User: The target is UPF0346 protein Q75_08070 from Bacillus coahuilensis: MRKSFYHFLMRYRGGRPGDDISEFAEAAFLDHGFPKATEDYHEICHYLELNGDYLSSMTTFDKVYEEYLIWEK

The starting binder is a nanobody: EVQLQASGGGLVQPGGSLRLSCAASGITFSSYNMSWYRQAPGKQREVVATITYKGRPLYQDSVEGRFTISRDMAKNTVYLQMNSLKPEDTAVYFCNARLRGSKGESYWGQGTQVTVSS

A model of the two together, with the target as the first chain:
Amino acid sequence: MRKSFYHFLMRYRGGRPGDDISEFAEAAFLDHGFPKATEDYHEICHYLELNGDYLSSMTTFDKVYEEYLIWEK
Amino acid sequence: EVQLQASGGGLVQPGGSLRLSCAASGITFSSYNMSWYRQAPGKQREVVATITYKGRPLYQDSVEGRFTISRDMAKNTVYLQMNSLKPEDTAVYFCNARLRGSKGESYWGQGTQVTVSS
Repeated sequence: MRKSFYHFLMRYRGGRPGDDISEFAEAAFLDHGFPKATEDYHEICHYLELNGDYLSSMTTFDKVYEEYLIWEK
Repeated sequence: EVQLQASGGGLVQPGGSLRLSCAASGITFSSYNMSWYRQAPGKQREVVATITYKGRPLYQDSVEGRFTISRDMAKNTVYLQMNSLKPEDTAVYFCNARLRGSKGESYWGQGTQVTVSS
């Protein structure tokens, strides 16, 4: 069964203090507008550029998205 | 050096209110996302509320409408006003500062205990 990027990201909640991916996952959990059904990199990237002020760096997003692609295969 | 000092915890009855304070030094709020986390015994630390560097608040569903995160730029202090407190809000509360940018530095204050019981 295929899972969205948001579903994959939520597995990183509750990580170690100072972990940037875990903090991204926690902040995205608070963001009611996060696109929860999409798998598309450019759609998510566009959303975060406009609405993702809680995300410290797009590098963090890129790291998690790369892992998502590996996990989905 | 960045320091975060959390205070304002205590024992309250259900339905009561508390105001947590996080006094920050060594940072400018325009460069940091500020958050309150909590950790109950035997549970993982979880985010409760965030106020972004732009001043935009975000809340966990379980506290939305009851808690308010805010900041005072002049006093360099972040607040969490907690109203209509429930026993499930019992936890140690921590403040966090996450520096924006690829370096991604994160700083944590010491916790302040909140206990909600009849």

Where do they meet?

Advisor: The target site spans helical residues such as E23, E26 and L30, and loop residues such as G18, H32 and the stretch from D53 to S57. Numbering runs sequentially along each chain, without an antibody scheme. Every structure and binding effect here comes from computation, not from measurement.

User: The first trial pairs the binder mutations T50->A and L58->M. Which way does binding move?

Advisor: Upward: predicted binding improves, and this becomes the running best. Both positions lie in CDR2. Position 50 only grazes the target's L30, before and after. M58 keeps leucine's packing against the target's L30 and Y54 and also reaches D31. Flexible methionine may fit this largely nonpolar patch better, though either mutation could be responsible.

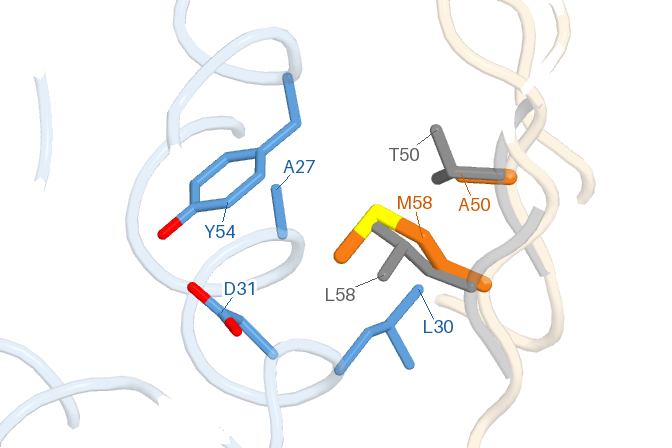
L58->M and T50->A near the target's L30, D31 and Y54, with old side chains gray, new ones orange and target residues blue. These views use one predicted model apiece and draw its polar contacts as dashes; some don't hold up in repeat predictions, and the text doesn't count them.

User: I'm worried R56->L with G101->Q might wreck binding. Should I be?

Advisor: Yes, it is predicted to be far worse than the running best. In CDR2, R56 forms a salt bridge with the target's D53 and a hydrogen bond to its N51 backbone; leucine can do neither. The binder's K54 picks up a bridge to D53, but its T52 and E64 lose hydrogen bonds. In CDR3, Q101 retains glycine's backbone bond to the target's S56.

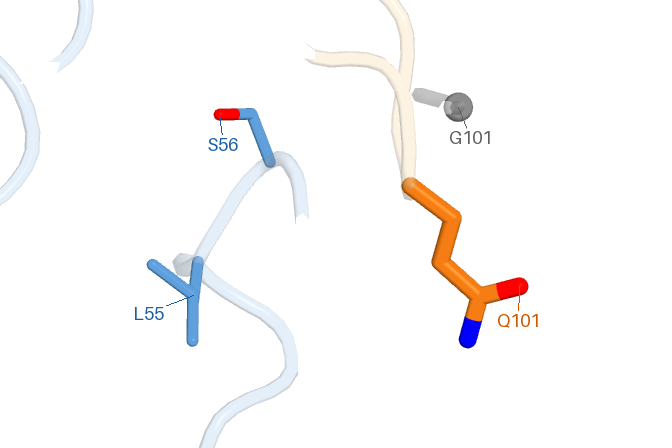
G101->Q beside the target's L55 and S56.

User: How does G101->Q alone affect the favourability of binding?

Advisor: It goes down in the prediction. The backbone bond to the target's S56 survives, so the contacts don't explain the loss. The drop is smaller than with the pair, suggesting that removing R56 carries its own cost.

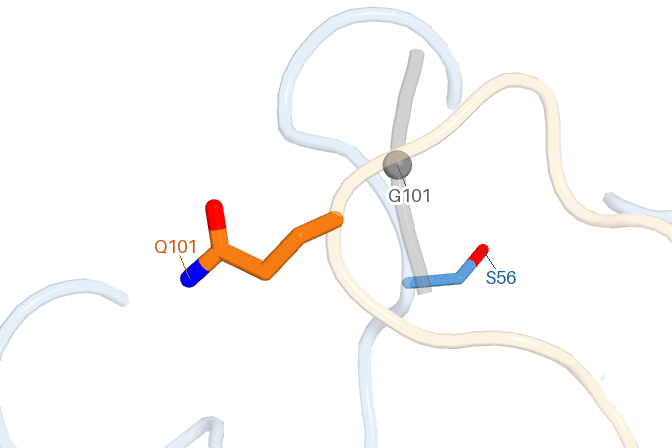
G101->Q next to the target's S56.

User: For R98->S with R100->F, what is the direction of any change?

Advisor: Sharply downward, as modelled. In CDR3, R98 bridges to the target's E23, hydrogen-bonds to its G18 backbone and lies against D20 and S56. Serine manages only a hydrogen bond to E23. F100 rests on the target's D53, where arginine merely brushed S56, while the binder's N33, V47 and Q60 lose contacts. Removing a long, positive side chain from an acidic patch is a plausible cause, but this trial doesn't isolate it.

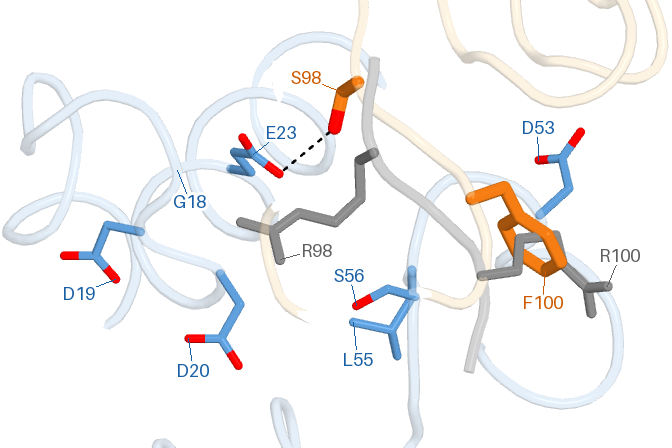
R98->S and R100->F with the target's G18, D20, E23, D53 and S56.

User: Should I fear for binding with M58->T and N96->S?

Advisor: Yes, it is expected to weaken greatly. The shorter T58 keeps the target's L30 but no longer reaches D31 or Y54. In CDR3, position 96 gives up a faint touch on the target's E23. The binder's T52 and R56 also lose their polar links to the target's D53, although its K54 gains one, so the pair seems to unsettle CDR2.

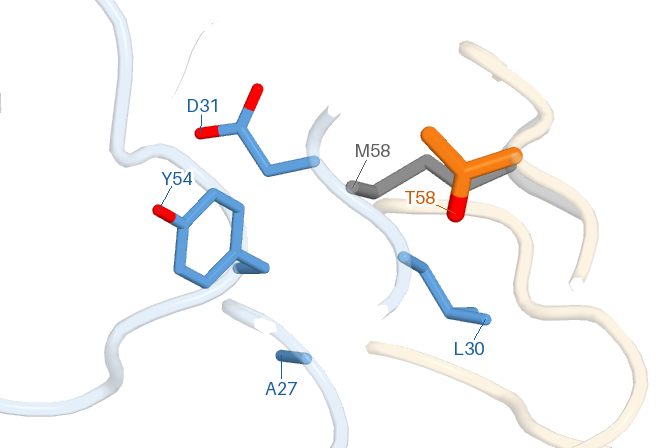
M58->T near the target's L30, D31 and Y54.

User: How favourable is binding after N33->G and S106->N?

Advisor: Far less so by prediction, and the variant has no reliable bound structure. In the running best, N33 of CDR1 hydrogen-bonds to the target's backbone at D53 and Y54 and packs against Y54, while S106 of CDR3 hydrogen-bonds to its E23. Glycine has no side chain to do the work of N33, but either mutation could contribute.

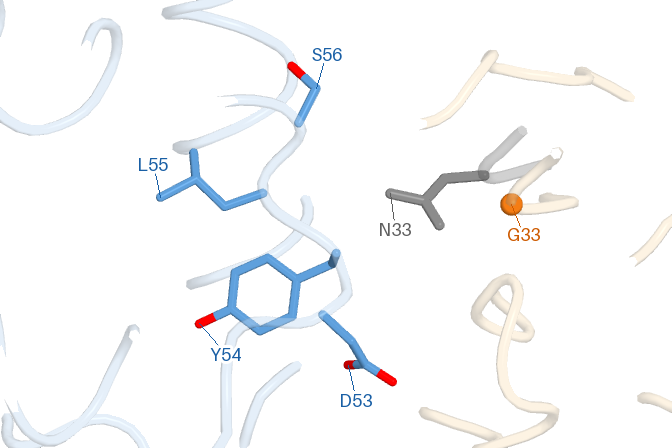
N33->G beside the target's D53 and Y54.

User: Which way does R100->H take binding?

Advisor: Neither way: the prediction is about level, so R100 stays. Histidine swaps a slight touch on the target's S56 for packing on D53 and a hydrogen bond to its backbone. The new contacts bring no evident gain, and arginine seems dispensable here.

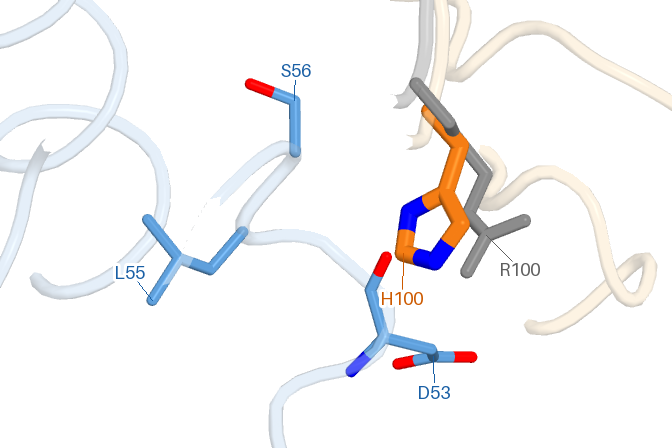
R100->H with the target's D53 and S56.

User: Could T52->R with R100->T ruin binding?

Advisor: Yes, the computed result is far worse, with no trustworthy pose. The small T52 of CDR2 hydrogen-bonds to the target's D53 and nestles against D53 and Y54. Arginine complements the charge of D53 but may be too large for the space. R100 makes little contact, which points toward position 52 without proving it.

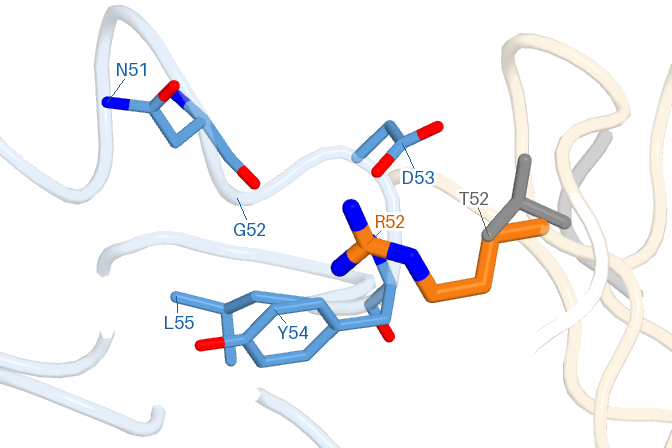
T52->R, laid onto the earlier design's pose, near the target's D53 and Y54.

User: What do M58->I and L99->F do to favourability?

Advisor: Predicted favourability falls a long way. I58 packs on the target's L30 and Y54 but misses D31, and at the target's H32 the binder loses a hydrogen bond from E64 while gaining packing from D61. CDR3 position 99 just skims the target's S56 either way. Isoleucine's branching or phenylalanine's bulk might fit poorly, but these modest contact changes leave the size of the drop unexplained.

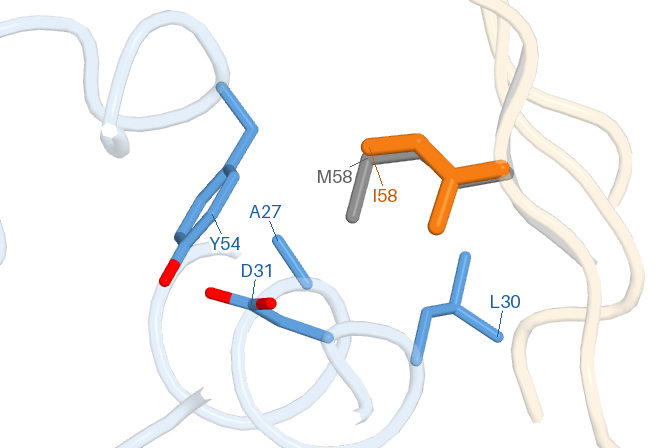
M58->I with the target's L30, D31 and Y54.

User: What is the direction for T52->H?

Advisor: Steeply downward in the prediction, again without a dependable pose. This time the mutation stands alone. Both histidine and arginine are bulkier than threonine, so the spot against the target's D53 and Y54 probably needs a compact side chain.

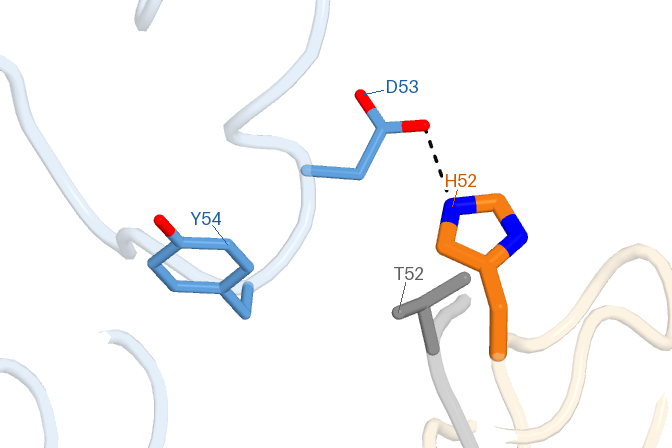
T52->H beside the target's D53 and Y54.

User: Is G101->V a danger to binding?

Advisor: Yes, binding is predicted to worsen. The backbone bond to the target's S56 disappears, and valine only brushes S56 and S57. Since glutamine keeps that bond and also does worse, side-chain size may be the shared problem.

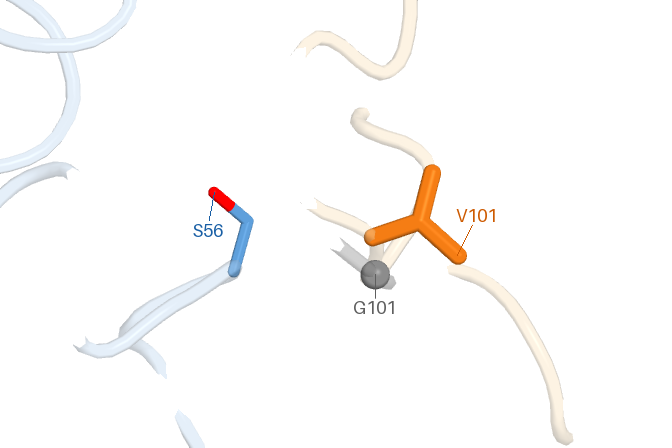
G101->V next to the target's S56.

User: How does favourability respond to A50->L?

Advisor: It goes up in the model, making this the new running best. Alanine hardly reaches the target's L30, whereas leucine packs against its Y54, probably filling spare room beside the aromatic ring. The binder's E64 loses its hydrogen bond to the target's H32, so that bond appears expendable.

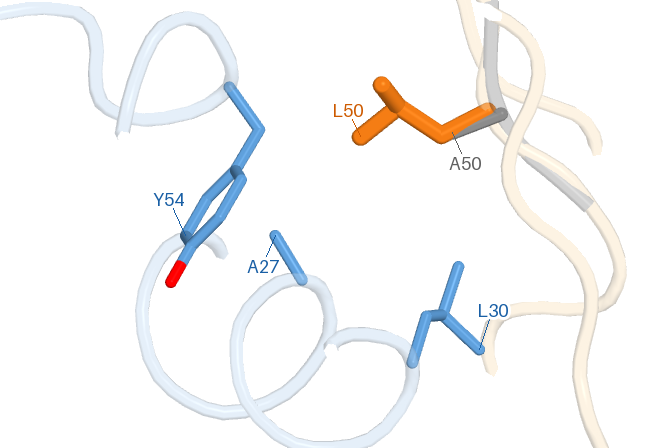
A50->L among the target's A27, L30 and Y54.

User: Does Y59->F shift binding either way?

Advisor: No clear shift is predicted, and Y59 stays. This CDR2 tyrosine lightly touches the target's L30 and H32, and phenylalanine grazes only L30. The hydroxyl seems to contribute little.

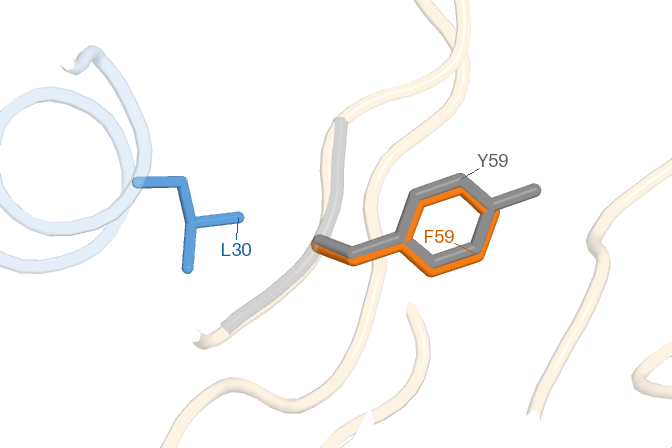
Y59->F near the target's L30.

User: I'm uneasy about M58->S. Should I be?

Advisor: Yes, modelled binding is weaker. Like threonine, serine holds on to the target's L30 but loses D31 and Y54. The binder's Y53 and K54 gain polar contacts with the target's D53, while its T52 loses one. As a lone mutation, this supports the idea that position 58 needs length and nonpolar surface.

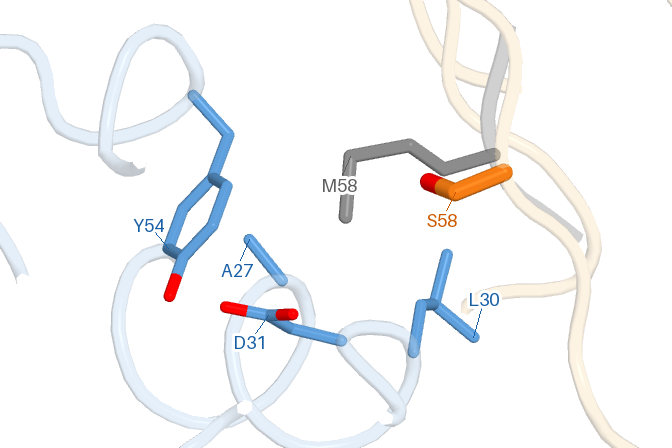
M58->S with the target's L30, D31 and Y54.

User: And the favourability of binding with G101->A?

Advisor: It is essentially unaffected in the prediction, so glycine stays. Alanine preserves the backbone bond to the target's S56. A methyl group seems to fit where the larger valine and glutamine carry a cost.

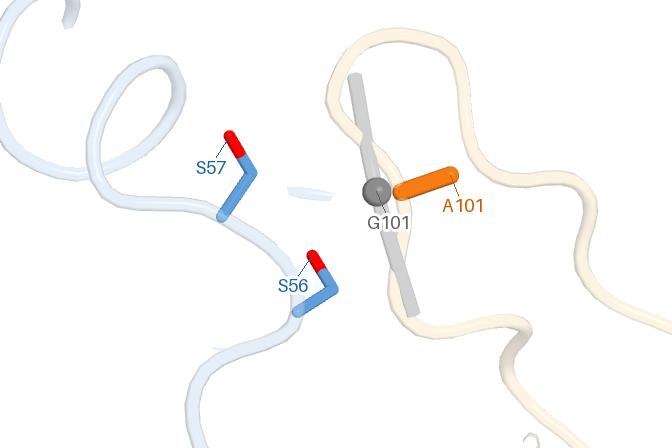
G101->A beside the target's S56 and S57.

User: Which direction do L99->I and S102->R give?

Advisor: Computed binding stays about the same, and neither is kept. Position 99 still skims the target's S56. Position 102, also in CDR3, trades light touches on the target's S57 and T59 for ones on S56 and S57. Both appear to lie at the fringe of the interface.

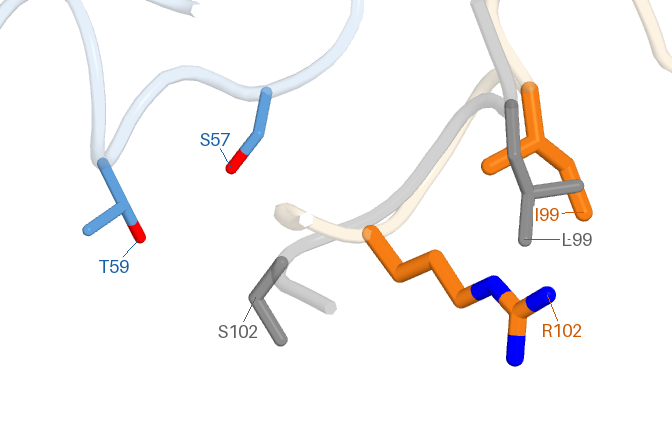
S102->R and L99->I near the target's S57 and T59.

User: Might S106->R spoil binding?

Advisor: Yes, it is predicted to be far worse. Serine simply hydrogen-bonds to the target's E23, while arginine forms salt bridges with D20 and E23 and bonds to the G18 backbone. However, the binder's R98 loses its own G18 bond and trades packing on D20 for a salt bridge, and its Y37 comes off the target's E26. The arginines may compete for one patch, at a cost that these bridges and new hydrogen bonds from the binder's Q44 and E64 don't repay.

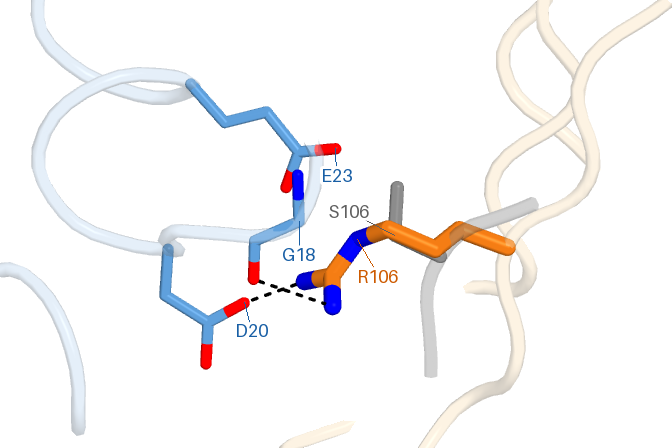
S106->R with the target's G18, D20 and E23.

User: How is favourability affected by S102->A?

Advisor: The model shows little difference, so serine stays. Alanine makes the same glancing contact with the target's S57 and T59, suggesting that the hydroxyl matters little.

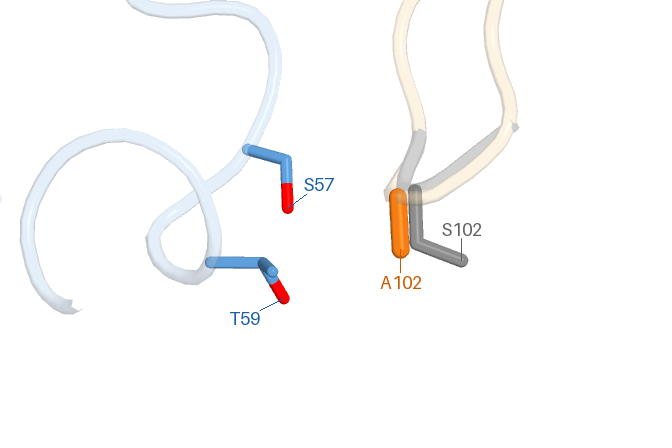
S102->A near the target's S57 and T59.

User: Which design is best overall?

Advisor: The one carrying T50->L and L58->M, which is predicted to bind far better than the start, with a confidently modelled interface.

Its sequence is: EVQLQASGGGLVQPGGSLRLSCAASGITFSSYNMSWYRQAPGKQREVVALITYKGRPMYQDSVEGRFTISRDMAKNTVYLQMNSLKPEDTAVYFCNARLRGSKGESYWGQGTQVTVSS

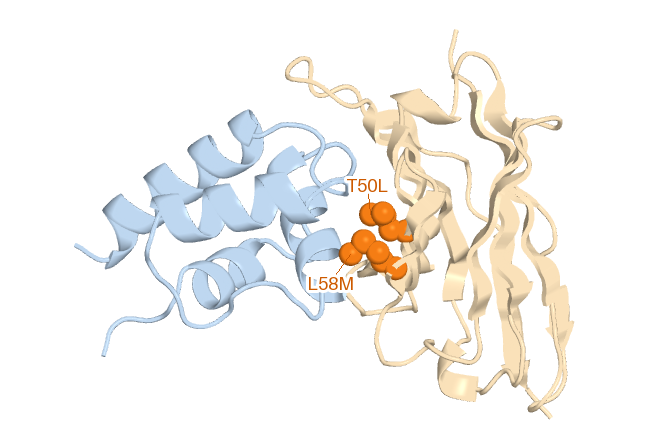
The whole final complex, target pale blue and binder pale orange, with the side chains that differ from the start as orange spheres.

User: What does this target want from a binder?

Advisor: The predictions favor nonpolar side chains with enough reach over the target's L30 and Y54: leucine at binder position 50 and methionine at 58. Around the target's D53, they favor the compact T52 and, on evidence from paired mutations, N33 bonding to the backbone and R56 supplying positive charge. At the target's acidic D20 and E23, the favored arrangement is R98 with a small S106 nearby. Binder position 101 does best as glycine or alanine, backbone to backbone with the target's S56. Framework residues Y37, Q44, V47, Q60, D61 and W108 also make contact, but no trial changes them.

Binder positions 59, 99, 100 and 102 accept some substitutions without predicted gain. The predictions argue against bulk at 52 or 101, a short polar residue at 58, and another arginine at 106, where extra salt bridges come at the expense of existing contacts.